The target is a bacterial CGGC domain-containing protein.

Target sequence: MNIAVLSCKNIKDETCLGCQRCLMAFDKKEGEFERYKGTDAKLRALLHCGGCPGTSPIIRLVNLKAWMGLTKETIDVIHIGTCLLDNCPYKDTIISKVKAKAGVEVIEGSHPYRPADIFGA

Starting minibinder: SFLMEHLNLFLKRFGAERFNLVKIEDLYATLQLKEDLSIYVMIIADDSDPDEPIYAINYDELLFNDKSPESVIEKVAYEIKALN

Folding the sequences together gives this model.
Amino acid sequence: MNIAVLSCKNIKDETCLGCQRCLMAFDKKEGEFERYKGTDAKLRALLHCGGCPGTSPIIRLVNLKAWMGLTKETIDVIHIGTCLLDNCPYKDTIISKVKAKAGVEVIEGSHPYRPADIFGA
Amino acid sequence: SFLMEHLNLFLKRFGAERFNLVKIEDLYATLQLKEDLSIYVMIIADDSDPDEPIYAINYDELLFNDKSPESVIEKVAYEIKALN
Repeated sequence: MNIAVLSCKNIKDETCLGCQRCLMAFDKKEGEFERYKGTDAKLRALLHCGGCPGTSPIIRLVNLKAWMGLTKETIDVIHIGTCLLDNCPYKDTIISKVKAKAGVEVIEGSHPYRPADIFGA
Repeated sequence: SFLMEHLNLFLKRFGAERFNLVKIEDLYATLQLKEDLSIYVMIIADDSDPDEPIYAINYDELLFNDKSPESVIEKVAYEIKALN
């Protein structure tokens, strides 16, 4: 079973430094990745939305499909990253587009590691 | 379809005879450059919002996108000298 995560561009490379939280959560099978405990699931791709307001999530998924086709593999499940769910004002549009075109299961959420607010809880 | 419009404009601009058509899918077509068989070109149309389609070309490892097929094709022509 091959897993991809669609993340927020602004968080993926700036604060998460290459999706470290998703890599850690998948290794530990935590958050939405808990469903993969005791399975042969593999995290195969961590991609971003292309930038606000989500310019290229579909294009990037198409490109991913083409690359994985070189090894005769495909994505079975797409996770909408926690970073995107929590922070993206365009998330409903992005999720709707992905669900319309992905042709595979789309799960909302990834890692459970949410930071505390700077000035409060 | 948005994809077929994009593909036809690309082939018109650069010459259809220069490419092998490898595959056509719902949202993309894959071409191979005859001059260098290691180079694949993907013609992509995101029609998930038909009122605001997005067009992309993946030339080898480079990705270009825009809101019109003419604009993304001209980006490729500007950046990829081998196609000129």

All structures and binding outcomes here are computed predictions, not laboratory measurements.

## Mutant 1

Making the binder swaps D49Y and A56F is predicted to be unfavorable for binding. Originally, Asp49 grazes target Lys97 and Ala56 rests against target Ile59. Phenylalanine may crowd that spot, but the mutant has no reliable pose to confirm it. The start remains the incumbent, our best design so far.

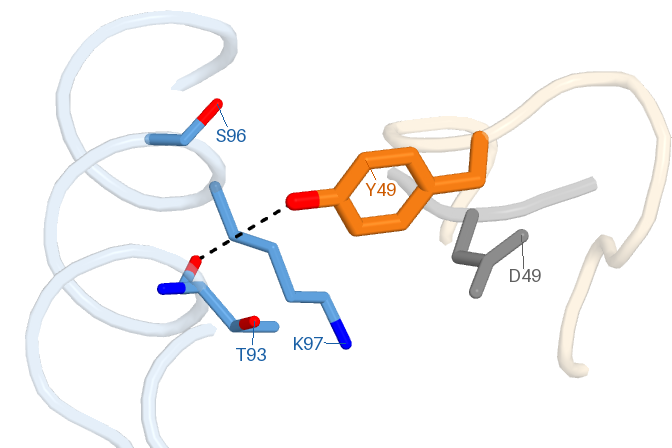
D49Y near target Thr93, Ser96 and Lys97, with the old side chain gray, the new one orange and target residues blue. Dashes in these pictures mark polar contacts in a single prediction; the text goes by what most predictions agree on, which may be fewer bonds.

## Mutant 2

Next come D47M and S48F. Predicted call: sharply reduced binding. In the incumbent's loop, Asp47 forms a salt bridge with target Lys101, while Ser48 touches that lysine and Lys97. The mutant cannot be placed confidently; lost charge and added bulk are both plausible causes.

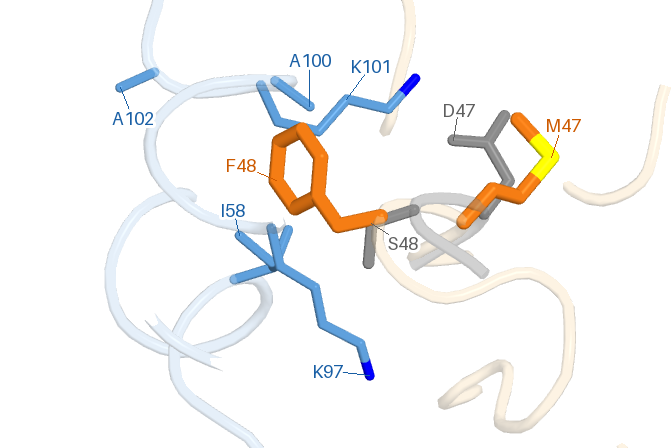
D47M and S48F, laid onto the incumbent's pose, near target Ile58, Lys97 and Lys101.

## Mutant 3

Modeling suggests that I54L with A56L loosens binding. Both original strand residues meet target Ile59, and binder Ile54 also reaches target Thr55. Two leucines may fit poorly around Ile59, though their placement is uncertain.

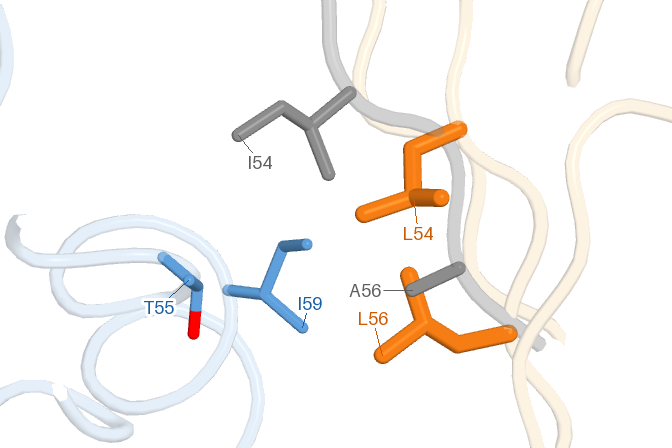
I54L and A56L beside target Thr55 and Ile59.

## Mutant 4

L27Y with I44V seems to diminish predicted affinity. Binder Leu27 lies against target Val62 and Lys101, and Ile44 against target Ile59 and Val62. No dependable pose emerges, but enlarging one side chain while trimming the other could spoil their fit around Val62.

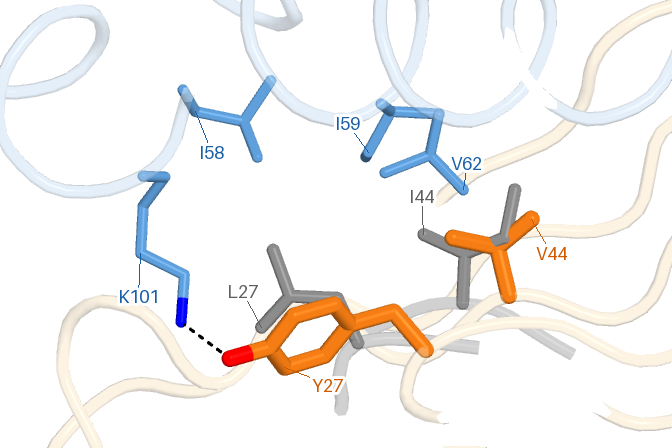
L27Y and I44V near target Ile59, Val62 and Lys101.

## Mutant 5

The sequence containing D49E and D60Q is predicted to bind far more tightly. It becomes the incumbent, carrying both swaps forward.

Where Asp49 only brushed target Lys97, the longer Glu49 lies against it and forms a salt bridge. Binder Tyr28 gains target Lys65 and Ala66, and Tyr40 gains target Leu70, while Met42 loses target Val62 and Ile54 loses target Thr55. The bridge is a tempting explanation, since binder position 60 makes no steady contact before or after, but neither swap is tested alone.

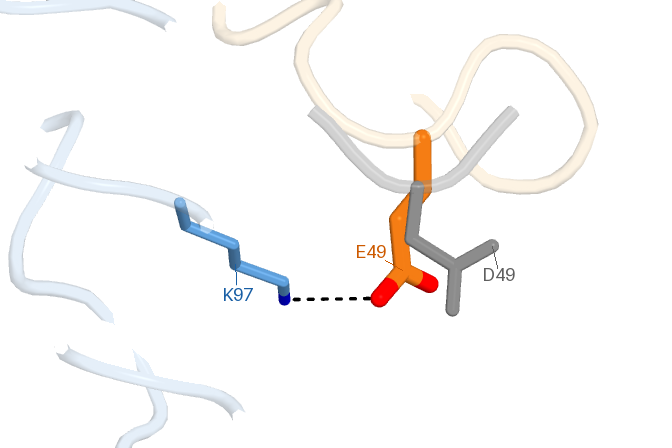
D49E beside target Lys97.

## Mutant 6

Y28I with D46I is expected to render the binder far less potent at binding. The incumbent's Tyr28 spans target Val62, Lys65 and Ala66, while Asp46 sits against target Ile58 and Ile59. Isoleucine may lack the ring's reach, although the mutant yields no trustworthy pose.

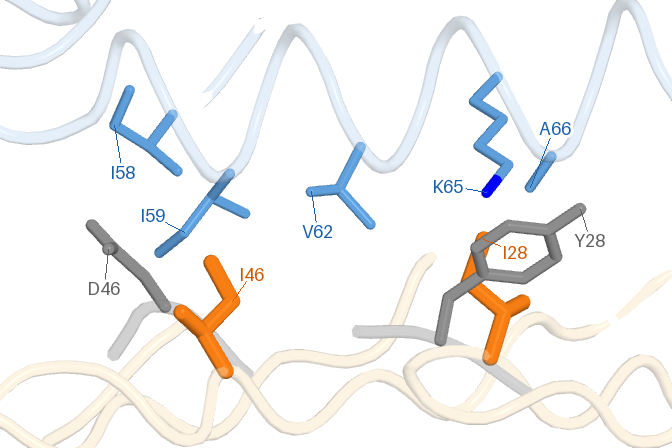
Y28I and D46I near target Ile58, Ile59, Val62, Lys65 and Ala66.

## Mutant 7

Y28F with D46K is computed to be strongly unfavorable for binding. Both positions keep their partners, and binder Glu25 gains a salt bridge to target Lys65. However, Ile44 loses target Ile59 and Ser48 loses target Lys101. Reversing the charge at 46 may be costly on a surface bearing several lysines.

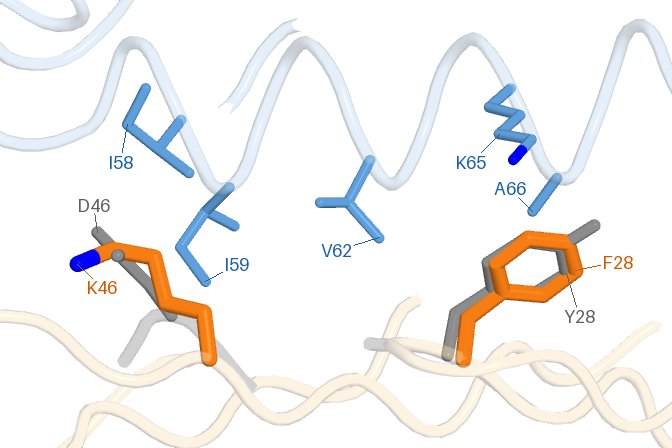
Y28F and D46K near target Ile58, Ile59, Val62, Lys65 and Ala66.

## Mutant 8

For Y28F with N58Y, the predicted call is much weaker binding. Binder Asn58 touches target Asn63 and hydrogen-bonds to target Trp67, a role tyrosine may be too large to fill. With no reliable pose, the missing Tyr28 hydroxyl is also a suspect.

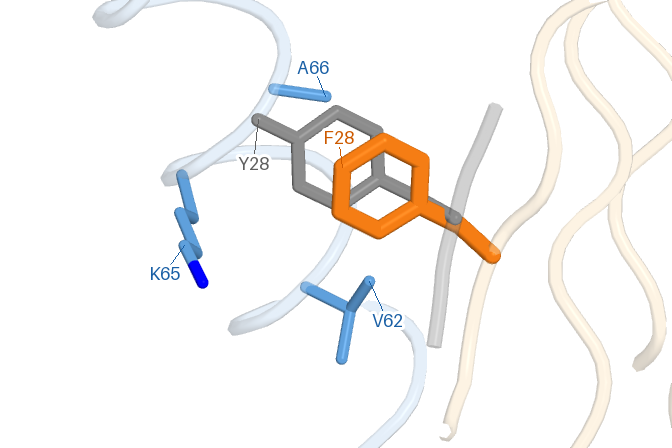
Y28F beside target Val62, Lys65 and Ala66.

## Mutant 9

The modeled complex suggests that L27M with I44N greatly loosens binding. Met27 still touches target Val62. Ile44 covered target Ile59, Val62 and Asn63; Asn44 keeps Ile59 and hydrogen-bonds to Asn63, but gives up Val62. That bond probably cannot repay the lost hydrophobic packing. Contacts with target Lys65, Trp67 and Leu70 are also lost elsewhere.

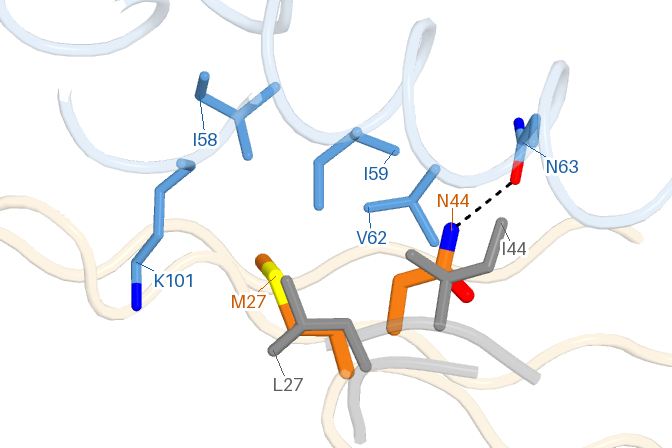
L27M and I44N near target Ile59, Val62 and Asn63.

## Mutant 10

I44A with A56T seems to cut predicted affinity severely. Both positions face target Ile59 in the incumbent. Alanine removes most of Ile44's hydrophobic surface, while threonine adds a polar branch at 56. Either could hurt, and the mutant's pose is unresolved.

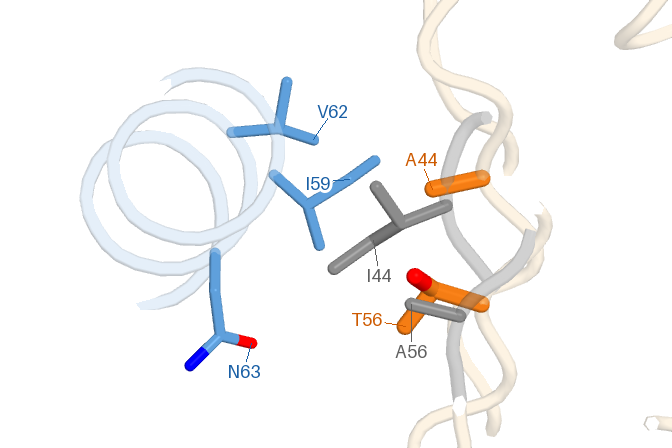
I44A and A56T near target Ile59, Val62 and Asn63.

## Mutant 11

The sequence containing Y28W and E49Q is predicted to bind more loosely. Trp28 keeps tyrosine's partners, and Gln49 trades the salt bridge with target Lys97 for a hydrogen bond. Binder Tyr40, Met42 and Ile44 lose target Leu70, Trp67 and Asn63, respectively, perhaps because the larger ring shifts the sheet.

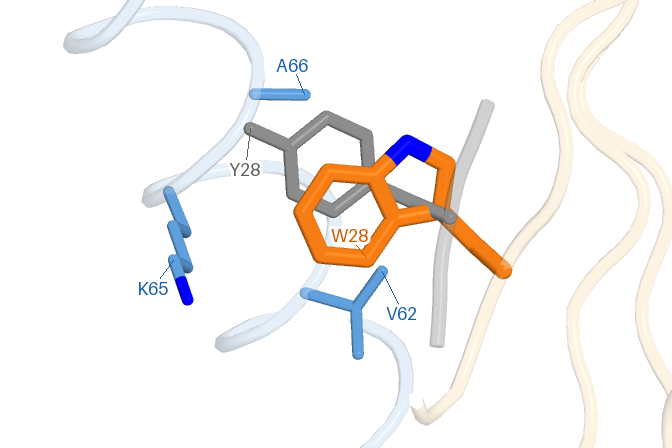
Y28W beside target Val62, Lys65 and Ala66.

## Mutant 12

N58Y with L63F may leave the binder far less potent, according to the prediction. Tyr58 touches target Ile59 and Asn63 but lacks asparagine's hydrogen bond to Trp67, a plausible cost. Binder Phe63 meets target Ile59, as leucine did. Elsewhere, packing against target Lys65, Trp67 and Leu70 falls away.

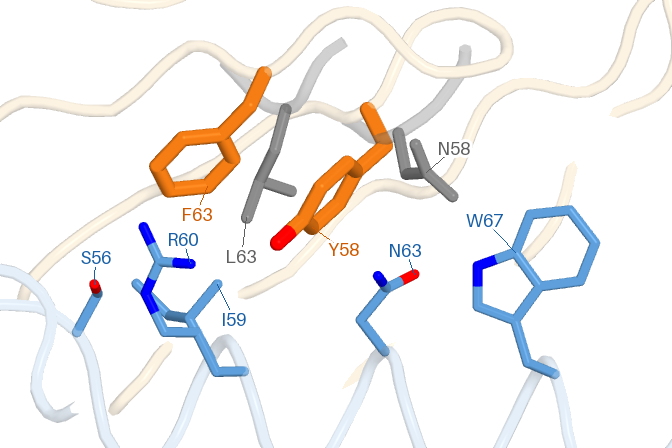
N58Y and L63F near target Ile59, Asn63 and Trp67.

## Mutant 13

L27I with D46E is predicted to be highly unfavorable for binding. The incumbent's Leu27 touches target Val62, and Asp46 touches target Ile58 and Ile59. These conservative swaps leave no convincing pose, suggesting that branching or length matters at one or both sites.

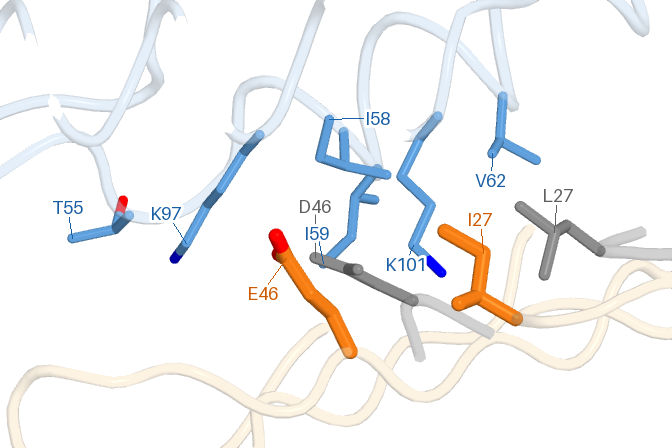
L27I and D46E near target Ile58, Ile59, Val62 and Lys101.

## Mutant 14

Now E49V with N58E. Predicted call: greatly reduced binding. Val49 touches target Lys97 but cannot form a salt bridge. Glu58 hydrogen-bonds to target Asn63 instead of Trp67. Packing on target Lys65, Trp67 and Leu70 slips as in mutant 12, so Asn58 may help seat the sheet.

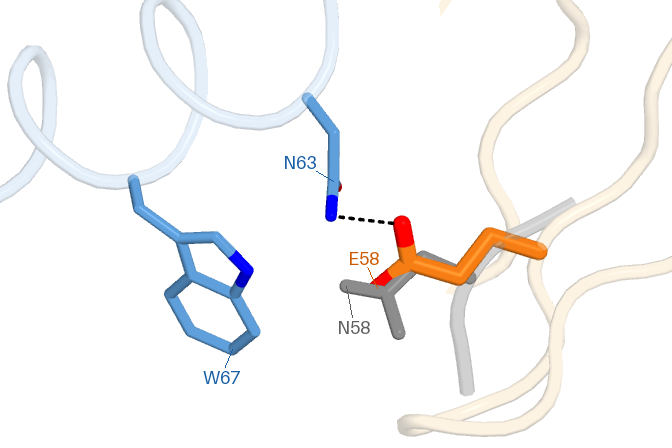
N58E beside target Asn63 and Trp67.

## Mutant 15

The modeled complex suggests that M42F with A56G tightens binding, and both swaps pass into the new incumbent. Phe42 keeps methionine's contacts with target Ala66 and Trp67 and adds Leu70, a hydrophobic patch suited to a broad ring.

Gly56 now only skims target Ile59, while binder Asn58 gains packing on target Trp67 and binder Leu63 on target Asn63. Removing the methyl group may let the sheet settle closer, though the two swaps' effects cannot be separated.

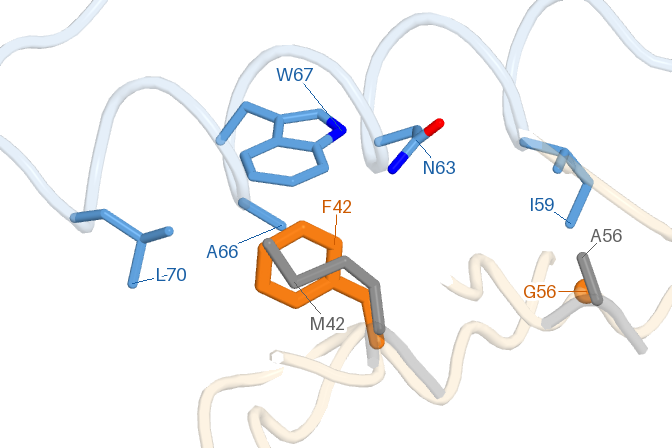
M42F and A56G near target Ile59, Ala66, Trp67 and Leu70.

## Mutant 16

L27I with F42I seems to lower predicted affinity steeply. Ile27 retains leucine's contacts with target Val62 and Lys101. Ile42 keeps target Ala66 and Trp67 but misses Leu70, and binder Asn58 loses its packing on Trp67. Binder Leu63 gains target Arg60, apparently too little to compensate. The lost ring is a likely cause, but L27I also appears in mutant 13.

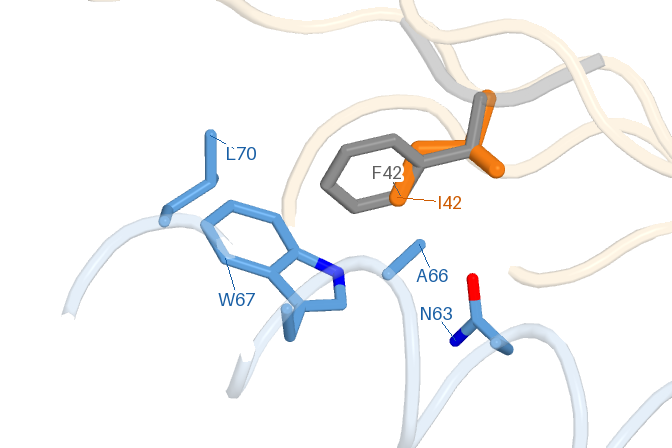
F42I near target Ala66, Trp67 and Leu70.

## Mutant 17

The sequence containing E49D and I54V is predicted to bind more tightly, and becomes the incumbent. Val54 keeps isoleucine's contacts with target Thr55 and Ile59, and binder Leu63 gains target Arg60. The restored Asp49 gives up the salt bridge and hardly reaches target Lys97. The contacts do not readily explain the gain, but the bridge is evidently dispensable here.

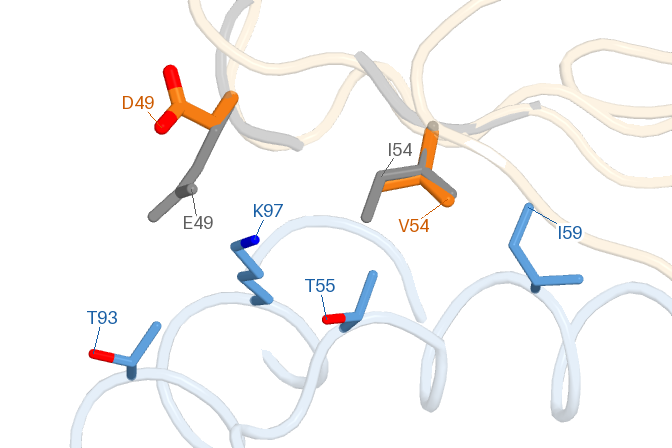
E49D and I54V near target Thr55, Ile59 and Lys97.

## What this target wants

Mutant 17 is the overall best, predicted to bind far better than the start. It carries M42F, I54V, A56G and D60Q.

Final sequence: SFLMEHLNLFLKRFGAERFNLVKIEDLYATLQLKEDLSIYVFIIADDSDPDEPVYGINYQELLFNDKSPESVIEKVAYEIKALN

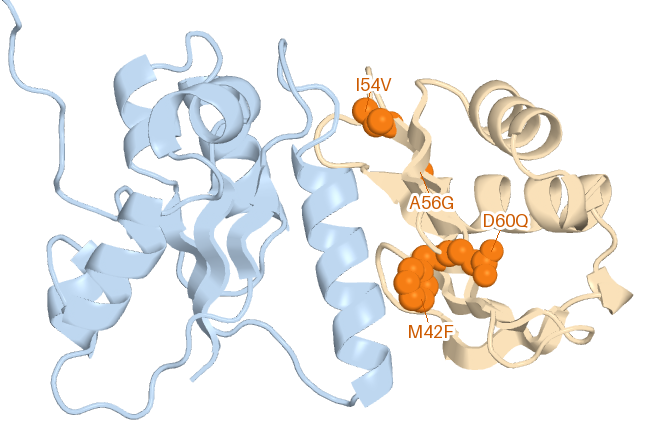
The final complex, with the target pale blue, the binder pale orange and side chains that differ from the start as orange spheres.

The predictions favor a binder sheet that fits closely against the target's largely hydrophobic helical face. Binder Leu27 and Ile44 supply aliphatic packing around target Val62. The aromatic Tyr28, Tyr40 and Phe42 cover the target from Val62 to Leu70. Near target Ile59, the favored combination is a compact Val54 and a minimal Gly56, alongside binder Leu63.

Among polar binder residues, the predictions favor Asn58 for its hydrogen bond to target Trp67, Asp46 beside target Ile58, and Asp47 with a small Ser48 at target Lys101. Position 49 is acidic in every incumbent, with or without a salt bridge, while Gln60's contribution is unexplained.

Because the swaps come in pairs, the cautions are tentative. The predictions argue against adding bulk at binder positions 48 or 56, making 44 smaller or polar, removing the ring at 42 or the charge at 47, and replacing Leu27, Tyr28, Asp46 or Asn58.